The target was a bacterial addiction module antidote protein of the HigA family.

Target sequence: MWRTTMVTKTNAYPDVAIHPGEYLTEEIEARGISQKELARRMGRPLNAINEIINGKKSITAETALQLEEVMPEIPARFWLNLETDYQLTRALINKSTKAA

Starting nanobody (VHH) binder, numbered sequentially along the chain: QVQLQESGGGLVQPGGSLRLSCAASGFTFSDYAMSWVRQAPGEGREWVSYIFDRSGITYYADSVKGRFTIARDNVKNTLYLLMDSLKSDDTAVYYCARAARYSLSGGYLSNLDVWGQGTQVTVSS

Folding the sequences together gives this model.
Amino acid sequence: MWRTTMVTKTNAYPDVAIHPGEYLTEEIEARGISQKELARRMGRPLNAINEIINGKKSITAETALQLEEVMPEIPARFWLNLETDYQLTRALINKSTKAA
Amino acid sequence: QVQLQESGGGLVQPGGSLRLSCAASGFTFSDYAMSWVRQAPGEGREWVSYIFDRSGITYYADSVKGRFTIARDNVKNTLYLLMDSLKSDDTAVYYCARAARYSLSGGYLSNLDVWGQGTQVTVSS
């Protein structure tokens, strides 16, 4: 059972949304991989990886599959679930601020 | 044998300070992000703070920003919550919780796979 700090909710979501890019940063640092090296292994432009890590770009199914190819112990669904949680939490925060 | 044990709770007056500790054992502490969650009487659980395993990046609920500080010591396998400027609204049982590394469950609180027993914090004049 979850509690929100928002006036309209007690059990939904926390009042902060953590972008999946934060989790990606943790993983590549743990592995000693730079953003440039990750981009090369994924076959993606460095700018695309940088935007995901900085929270400016969402993780698509295509990106999640590419991440799984580079880091096979992490299922693509994990990344997509993080993106879904981020978007839903953001939407619930926005809904609560509008309802006030 | 994965275990989290909180301590440091107690009775304090409004405006007071407390430091909570959470001793971790039975797992590689430095491989897991950690969270504090609190539950006031008759209410649901409220996420308080989160700290990443290696970067040390921290997140706080709006209700505690500027007053609470989460910290970790990966050598001593200990998580901390430094609470300043305590208010009656902060009265709750405070739980230390470990974030699952690759959970498919979704949600910040639903990806917390190991919980301590909790420590009571009471803020009363």
């Amino acid at each position: 059972m979850w509690r929100t700090t928002m006036v309209t909710k007690t059990n939904a979501y926390p009042d902060v949304a953590i972008h999946p890019g934060e989790y990606l940063t943790e993983e590549i640092e743990a592995r000693g991989i730079s953003q440039k090296e990750l981009a090369r292994r994924m076959g993606r432009p460095l700018n695309a990886i940088n935007e995901i890590i900085n929270g400016k770009k969402s993780i698509t199914a295509e990106t999640a599959l590419q991440l799984e190819e580079v880091m096979p112990e992490i299922p693509a669904r994990f990344w997509l679930n993080l993106e879904t949680d981020y978007q839903l939490t953001r939407a619930l925060i926005n809904k609560s601020t509008k309802a006030a | 044998q994965v275990q989290l044990q909180e301590s440091g709770g107690g009775l304090v007056q409004p405006g007071g300070s407390l430091r909570l500790s959470c001793a971790a054992s039975g797992f590689t502490f430095s491989d897991y992000a950690m969270s504090w969650v609190r539950q006031a009487p008759g209410e649901g659980r409220e996420w308080v703070s989160y700290i990443f395993d290696r970067s040390g990046i921290t997140y706080y609920a709006d209700s505690v920003k500027g007053r609470f500080t989460i910290a970790r010591d990966n050598v001593k396998n200990t998580l901390y919550l430094l609470m300043d400027s305590l208010k009656s609204d902060d009265t709750a049982v405070y739980y230390c919780a470990r974030a699952a590394r690759y959970s498919l469950s979704g949600g910040y609180l639903s990806n917390l796979d190991v919980w301590g027993q909790g420590t009571q914090v009471t803020v009363s004049s």

All structures and outcomes described here were computed, and none was measured.

The first candidate carried aspartate in place of Tyr59, a residue in the binder's CDR2 that lay against the target's Val16, Ile18 and Glu22 and hydrogen-bonded to that glutamate. Computed binding went down, and the starting design remained the current lead. No reliable pose emerged, but a short, acidic side chain would probably cover the hydrophobic residues poorly and repel Glu22.

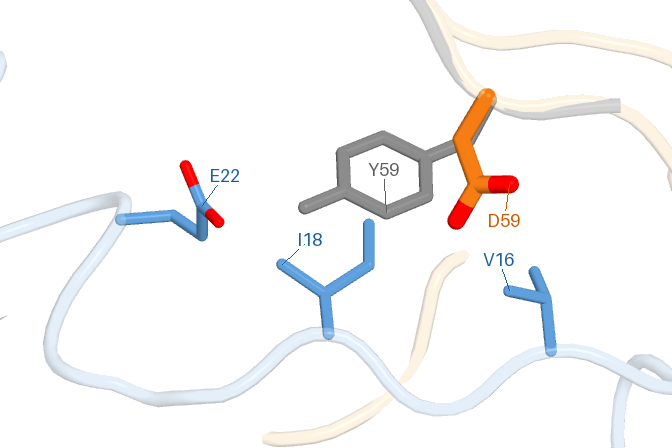
Aspartate (orange) in place of Tyr59 (gray), laid onto the earlier pose, with target Val16, Ile18 and Glu22 (blue). These views use one predicted model apiece and draw its polar contacts as dashes; only those that persist from model to model count as bonds in the text.

The second candidate had proline in place of Asp53, a CDR2 residue whose negative charge sat near the target's Glu26. It scored far above the starting design and became the current lead. The proline rested against Glu26, while binder Asp62 lost a backbone hydrogen bond to target Asp15. Trading charge repulsion for close packing likely explained the gain.

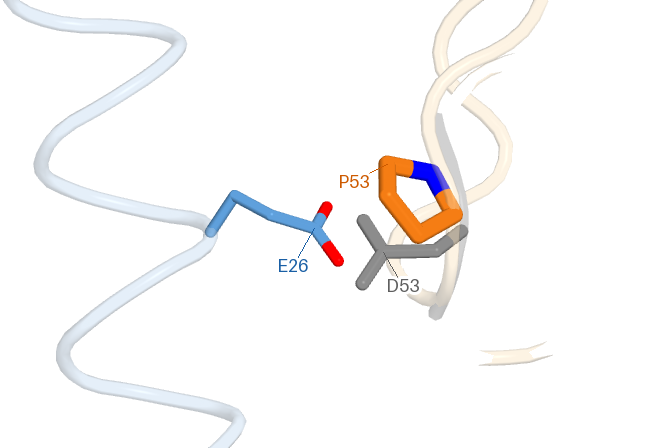
Proline in place of Asp53, with target Glu26.

Next came isoleucine in place of Phe52, whose ring in CDR2 contacted the target's Ile18, Glu22, Tyr23 and Glu26. Predicted affinity was much lower, and the mutation was dropped. The pose shifted, and the isoleucine reached only Glu26, suggesting that a branched side chain could not fill the space of the flat ring.

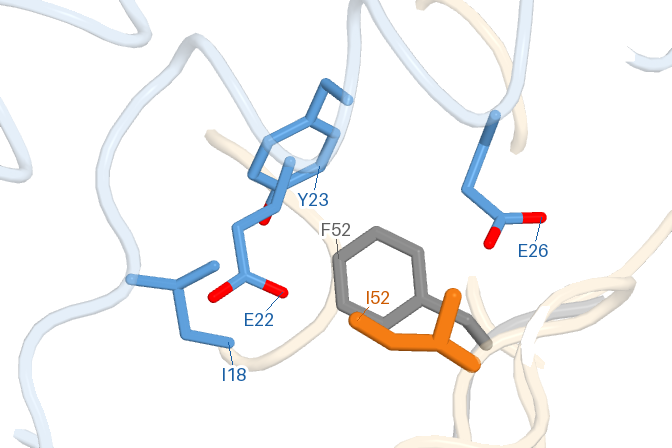
Isoleucine in place of Phe52, with target Ile18, Glu22, Tyr23 and Glu26.

In CDR3, leucine in place of Ser103 changed a residue that only grazed the target's Phe78. The mutation was predicted to impair binding severely, so serine stayed. The leucine merely brushed target Phe78 and Asn81, while binder Leu104 and Leu109 lost their packing against target Arg77 and Ile18, respectively. The added bulk may have disturbed the surrounding loop.

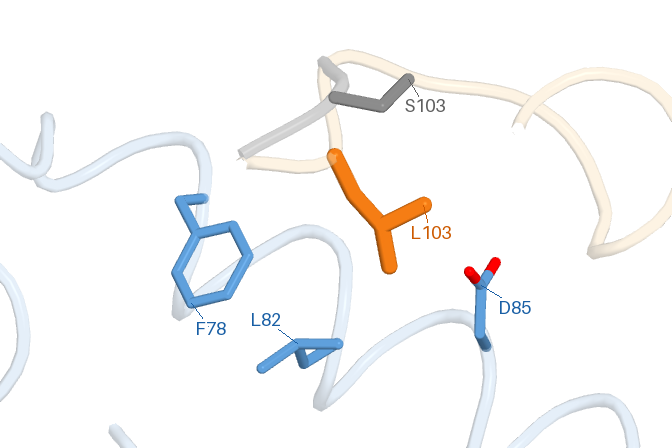
Leucine in place of Ser103, with target Phe78, Leu82 and Asp85.

Tyrosine in place of Phe52 added a hydroxyl to the binder ring that lay among target Ile18, Glu22, Tyr23 and Glu26. This candidate scored far below the current lead and was set aside. Its complex could not be modelled with confidence. Possibly the site had neither room nor a hydrogen-bond partner for the hydroxyl.

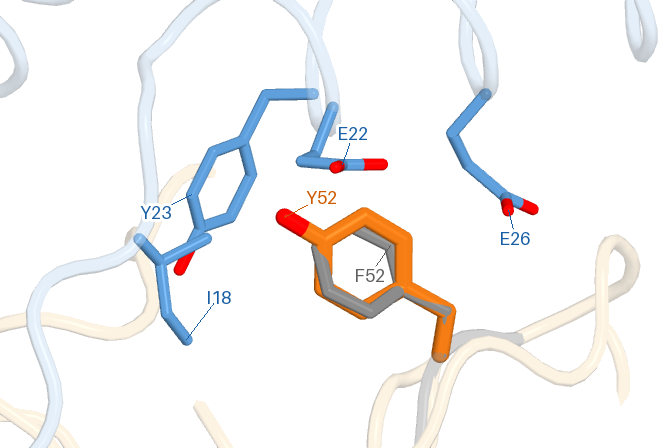
Tyrosine in place of Phe52, laid onto the earlier pose, with target Ile18, Glu22, Tyr23 and Glu26.

Another candidate had valine in place of Tyr102, a CDR3 residue that hydrogen-bonded to the target's Glu27 and pressed against Glu27, Ile74 and Phe78. Computed binding went down sharply, and tyrosine was retained. The pose was uncertain, but valine presumably lacked both the reach and the polar group to serve this mixed surface.

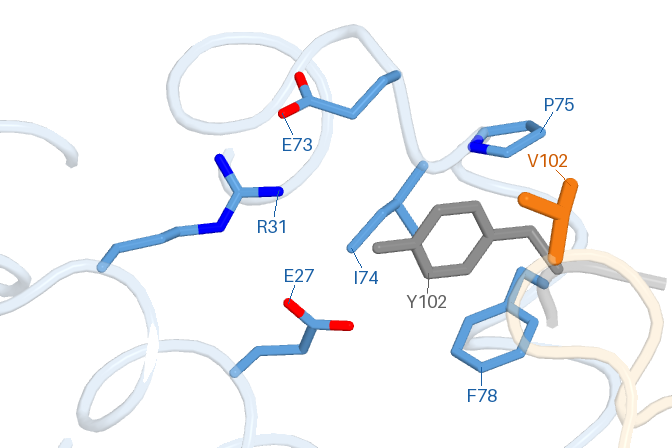
Valine in place of Tyr102, with target Glu27, Ile74, Phe78 and their neighbors.

Glutamine in place of Tyr59 altered the binder residue that covered target Val16 and Ile18 and hydrogen-bonded to Glu22. It was predicted to be strongly deleterious and was not kept. No dependable pose was found. Since a neutral amide also scored below tyrosine, aspartate's charge was probably not the whole story, and the ring itself seemed to matter.

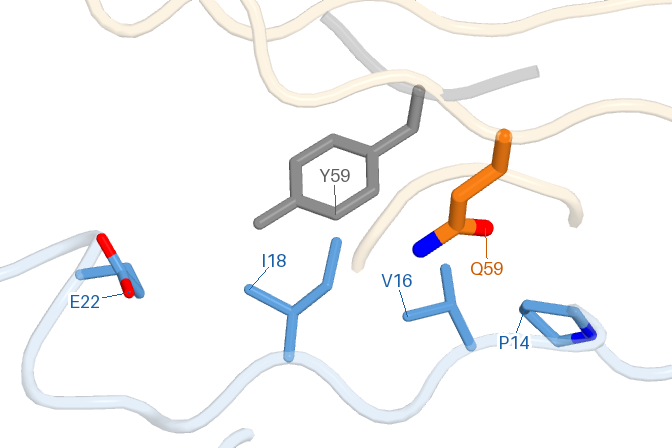
Glutamine in place of Tyr59, with target Pro14, Val16, Ile18 and Glu22.

The next mutation put proline in place of Leu104, which extended from CDR3 onto the target's Pro75, Arg77 and Phe78 and made a backbone hydrogen bond to Asn81. Predicted affinity was lower, leaving the current lead unchanged. Proline preserved the hydrogen bond but none of the packing, probably because its compact ring could not reach as far.

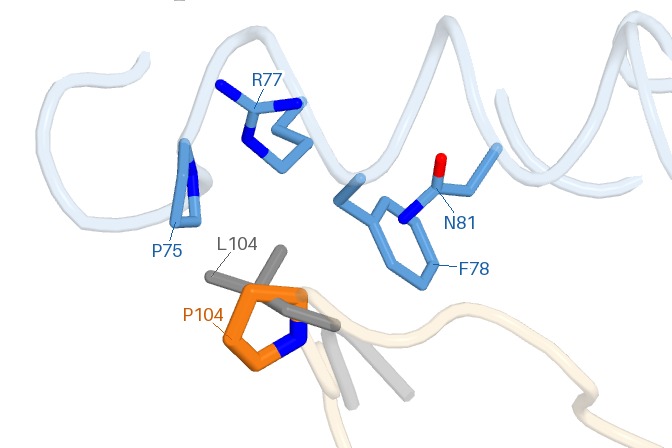
Proline in place of Leu104, with target Pro75, Arg77, Phe78 and Asn81.

Tyrosine in place of Gly107 gave a side chain to a CDR3 position in faint contact with the target's Asp85. The candidate scored below the current lead, and glycine stayed. In a shifted pose, the tyrosine lay on target Pro14 and Ile18 and hydrogen-bonded to the Ile18 backbone, while binder Asp62 engaged target Asp15. However, binder Leu104 left target Arg77 and Phe78 and exchanged its hydrogen bond to Asn81 for packing. The losses apparently outweighed the new contacts.

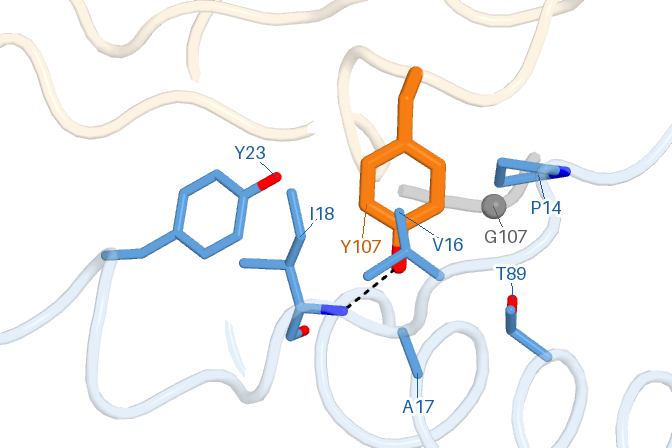
Tyrosine in place of Gly107, with the earlier binder laid onto the new pose, near target Pro14, Ile18 and Tyr23.

Valine in place of Tyr108 changed a CDR3 residue that contacted target Ala17, Ile18, Tyr23, Asp85 and Tyr86, with hydrogen bonds to the Ile18 backbone and, through its own backbone, to Asp85. It was predicted to impair binding and was discarded. The pose moved and valine only skimmed Tyr23, likely being too small to span this surface.

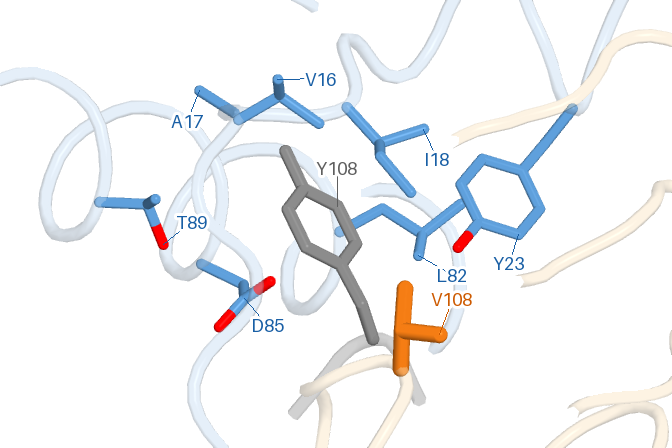
Valine in place of Tyr108, with target residues including Ala17, Ile18, Tyr23 and Asp85.

A further candidate carried leucine in place of Phe52, at the binder's contact with target Ile18, Glu22, Tyr23 and Glu26. Computed binding went down, so phenylalanine remained. Like isoleucine, leucine kept only the contact with Glu26, implying that hydrophobicity without the ring's shape was insufficient.

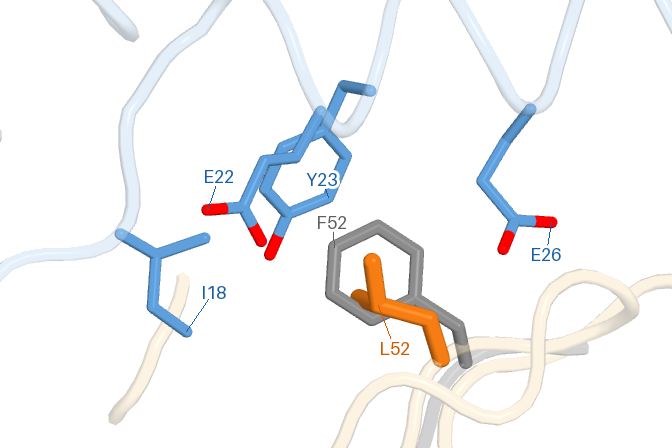
Leucine in place of Phe52, with target Ile18, Glu22, Tyr23 and Glu26.

Serine in place of Phe52 put a small polar group where the ring had met those same target residues. Predicted affinity was far lower, and the current lead stood. The binder could not be placed reliably, but serine would be expected to leave most of the ring's space empty.

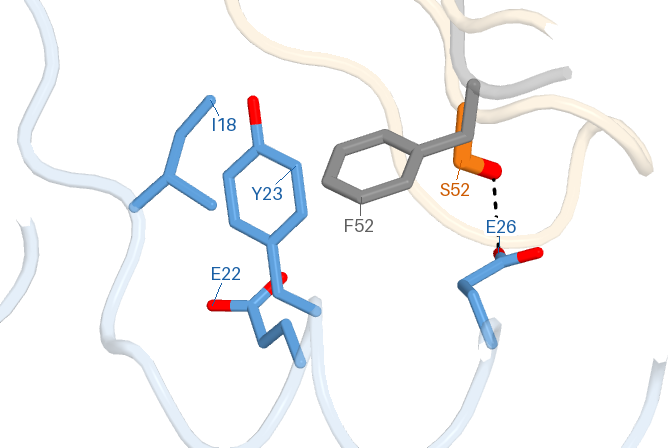
Serine in place of Phe52, with target Ile18, Glu22, Tyr23 and Glu26.

Elsewhere in CDR2, lysine in place of Ile57 changed a residue that lightly touched the target's Glu22. The mutation was predicted to improve binding and joined Pro53 in the current lead. The lysine lay along Glu22 and formed a salt bridge with it. A long, positively charged side chain probably suited this acidic face of the target helix.

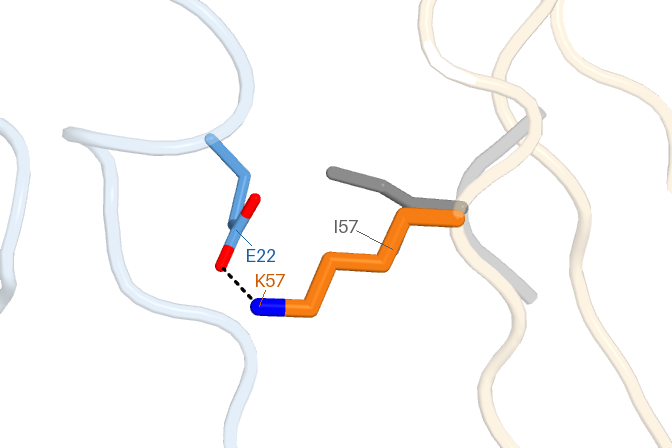
Lysine in place of Ile57, with target Glu22.

Lysine in place of Ser103 followed, at the CDR3 position that grazed target Phe78. It scored below the current lead and was not carried forward. The lysine found no stable partner, and binder Leu104 lost its packing against target Arg77. As with leucine here, a larger residue may have unsettled its neighbor.

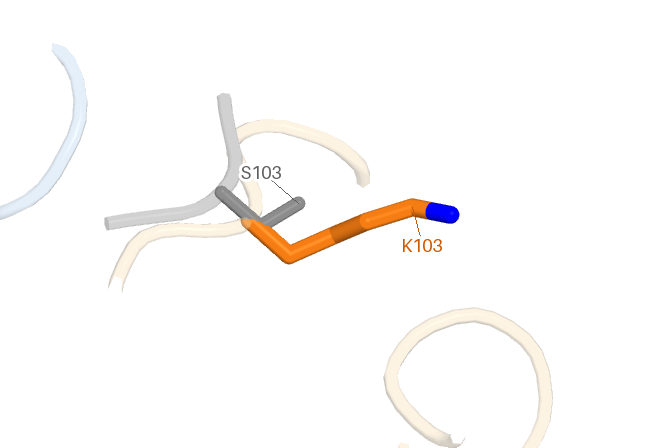
Lysine in place of Ser103, with no target residue near enough to be drawn.

Glutamate in place of Ala99 altered a CDR3 residue that had no consistent contact with the target. Computed binding went up, and this candidate became the current lead. The glutamate hydrogen-bonded to and rested against target Tyr13. As the pose shifted, binder Trp47 and Tyr50 also met Tyr13, and binder Gly107 gained a backbone hydrogen bond to target Asn11. In exchange, binder Tyr59, Leu104 and Tyr108 lost their hydrogen bonds to target Glu22, Asn81 and Ile18, respectively. Drawing Tyr13 into the interface likely more than repaid those losses.

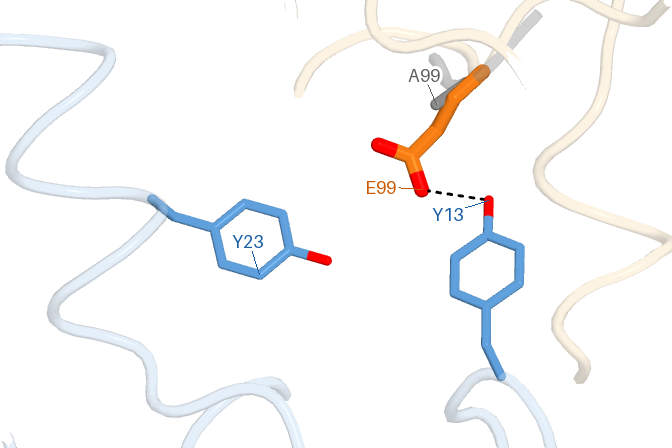
Glutamate in place of Ala99, with target Tyr13 and Tyr23.

The next candidate had isoleucine in place of Tyr102, the binder residue that still hydrogen-bonded to target Glu27 and lay against Glu27, Ile74 and Phe78. Predicted affinity was much lower, and tyrosine was kept. Isoleucine contacted only Ile74. The pose shifted, adding hydrogen bonds from binder Tyr50 and Tyr59 to target Tyr23 and Glu22, respectively, and bringing binder Leu109 onto target Ala12, but breaking the backbone bond between binder Tyr108 and target Asn11. An aliphatic side chain apparently could not bridge the acidic and hydrophobic parts of the site.

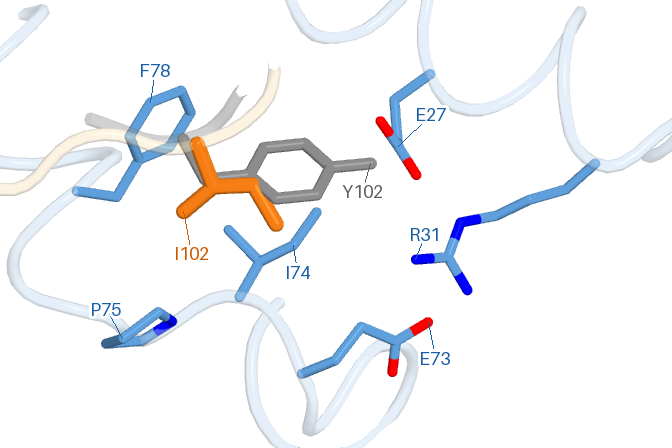
Isoleucine in place of Tyr102, with target Glu27, Ile74, Phe78 and their neighbors.

Aspartate in place of Tyr108 changed a binder residue that now lay over target Ala12, Tyr13 and Pro14 and shared a backbone-to-backbone hydrogen bond with Asn11. The mutation was predicted to be deleterious and was dropped. Aspartate scarcely reached target Lys9 and Ala12, and binder Gly107 lost its bond to Asn11. A short, charged group was probably a poor match for this largely nonpolar patch.

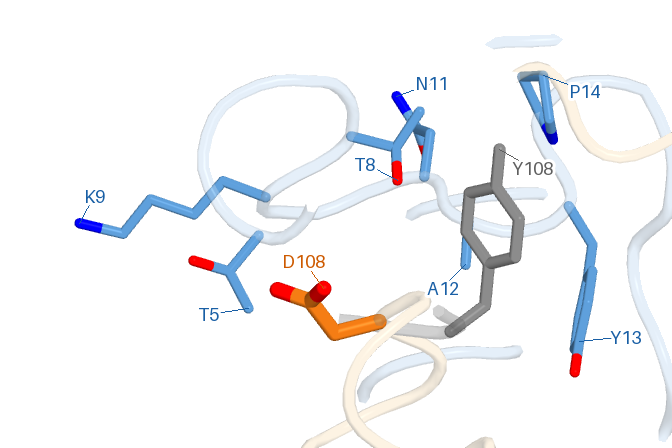
Aspartate in place of Tyr108, with target residues including Lys9, Asn11, Ala12, Tyr13 and Pro14.

The best design overall combined proline in place of Asp53, lysine in place of Ile57 and glutamate in place of Ala99. It scored far above the starting design, and its interface was predicted with confidence.

Final sequence: QVQLQESGGGLVQPGGSLRLSCAASGFTFSDYAMSWVRQAPGEGREWVSYIFPRSGKTYYADSVKGRFTIARDNVKNTLYLLMDSLKSDDTAVYYCAREARYSLSGGYLSNLDVWGQGTQVTVSS

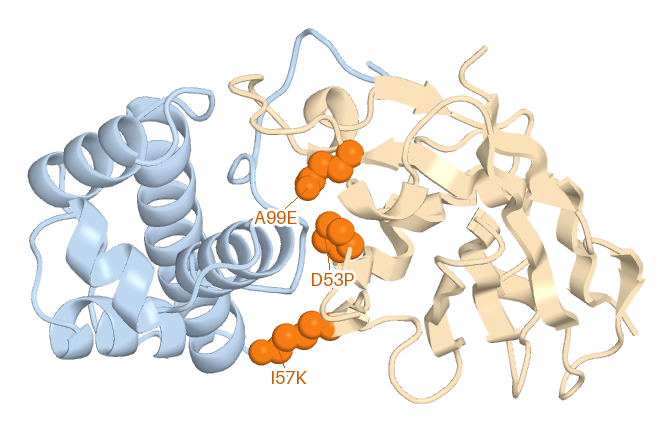
The final complex, with the target pale blue, the binder pale orange and the side chains that differ from the start as orange spheres.

The predictions favored a binder that complemented the target's acidic helix. Lys57 paired with target Glu22 and Arg101 with target Glu27, while uncharged Pro53 sat against target Glu26, which also hydrogen-bonded to binder Arg54 and Ser55. An acidic residue was favored at binder position 99, where it could hydrogen-bond to target Tyr13 amid packing from binder Trp47 and Tyr50.

Large side chains carried much of the remaining modelled interface. The binder did best with phenylalanine at 52 against target Ile18 and Tyr23, tyrosine at 59 over target Val16 and Ile18, tyrosine at 102 between target Glu27 and Phe78, leucine at 104 on target Arg77 and Phe78, and tyrosine at 108 along target Ala12 to Pro14. The predictions disfavored shrinking any of these, adding a hydroxyl to Phe52, placing aspartate at binder position 53, 59 or 108, and putting bulky residues in place of Ser103 or Gly107.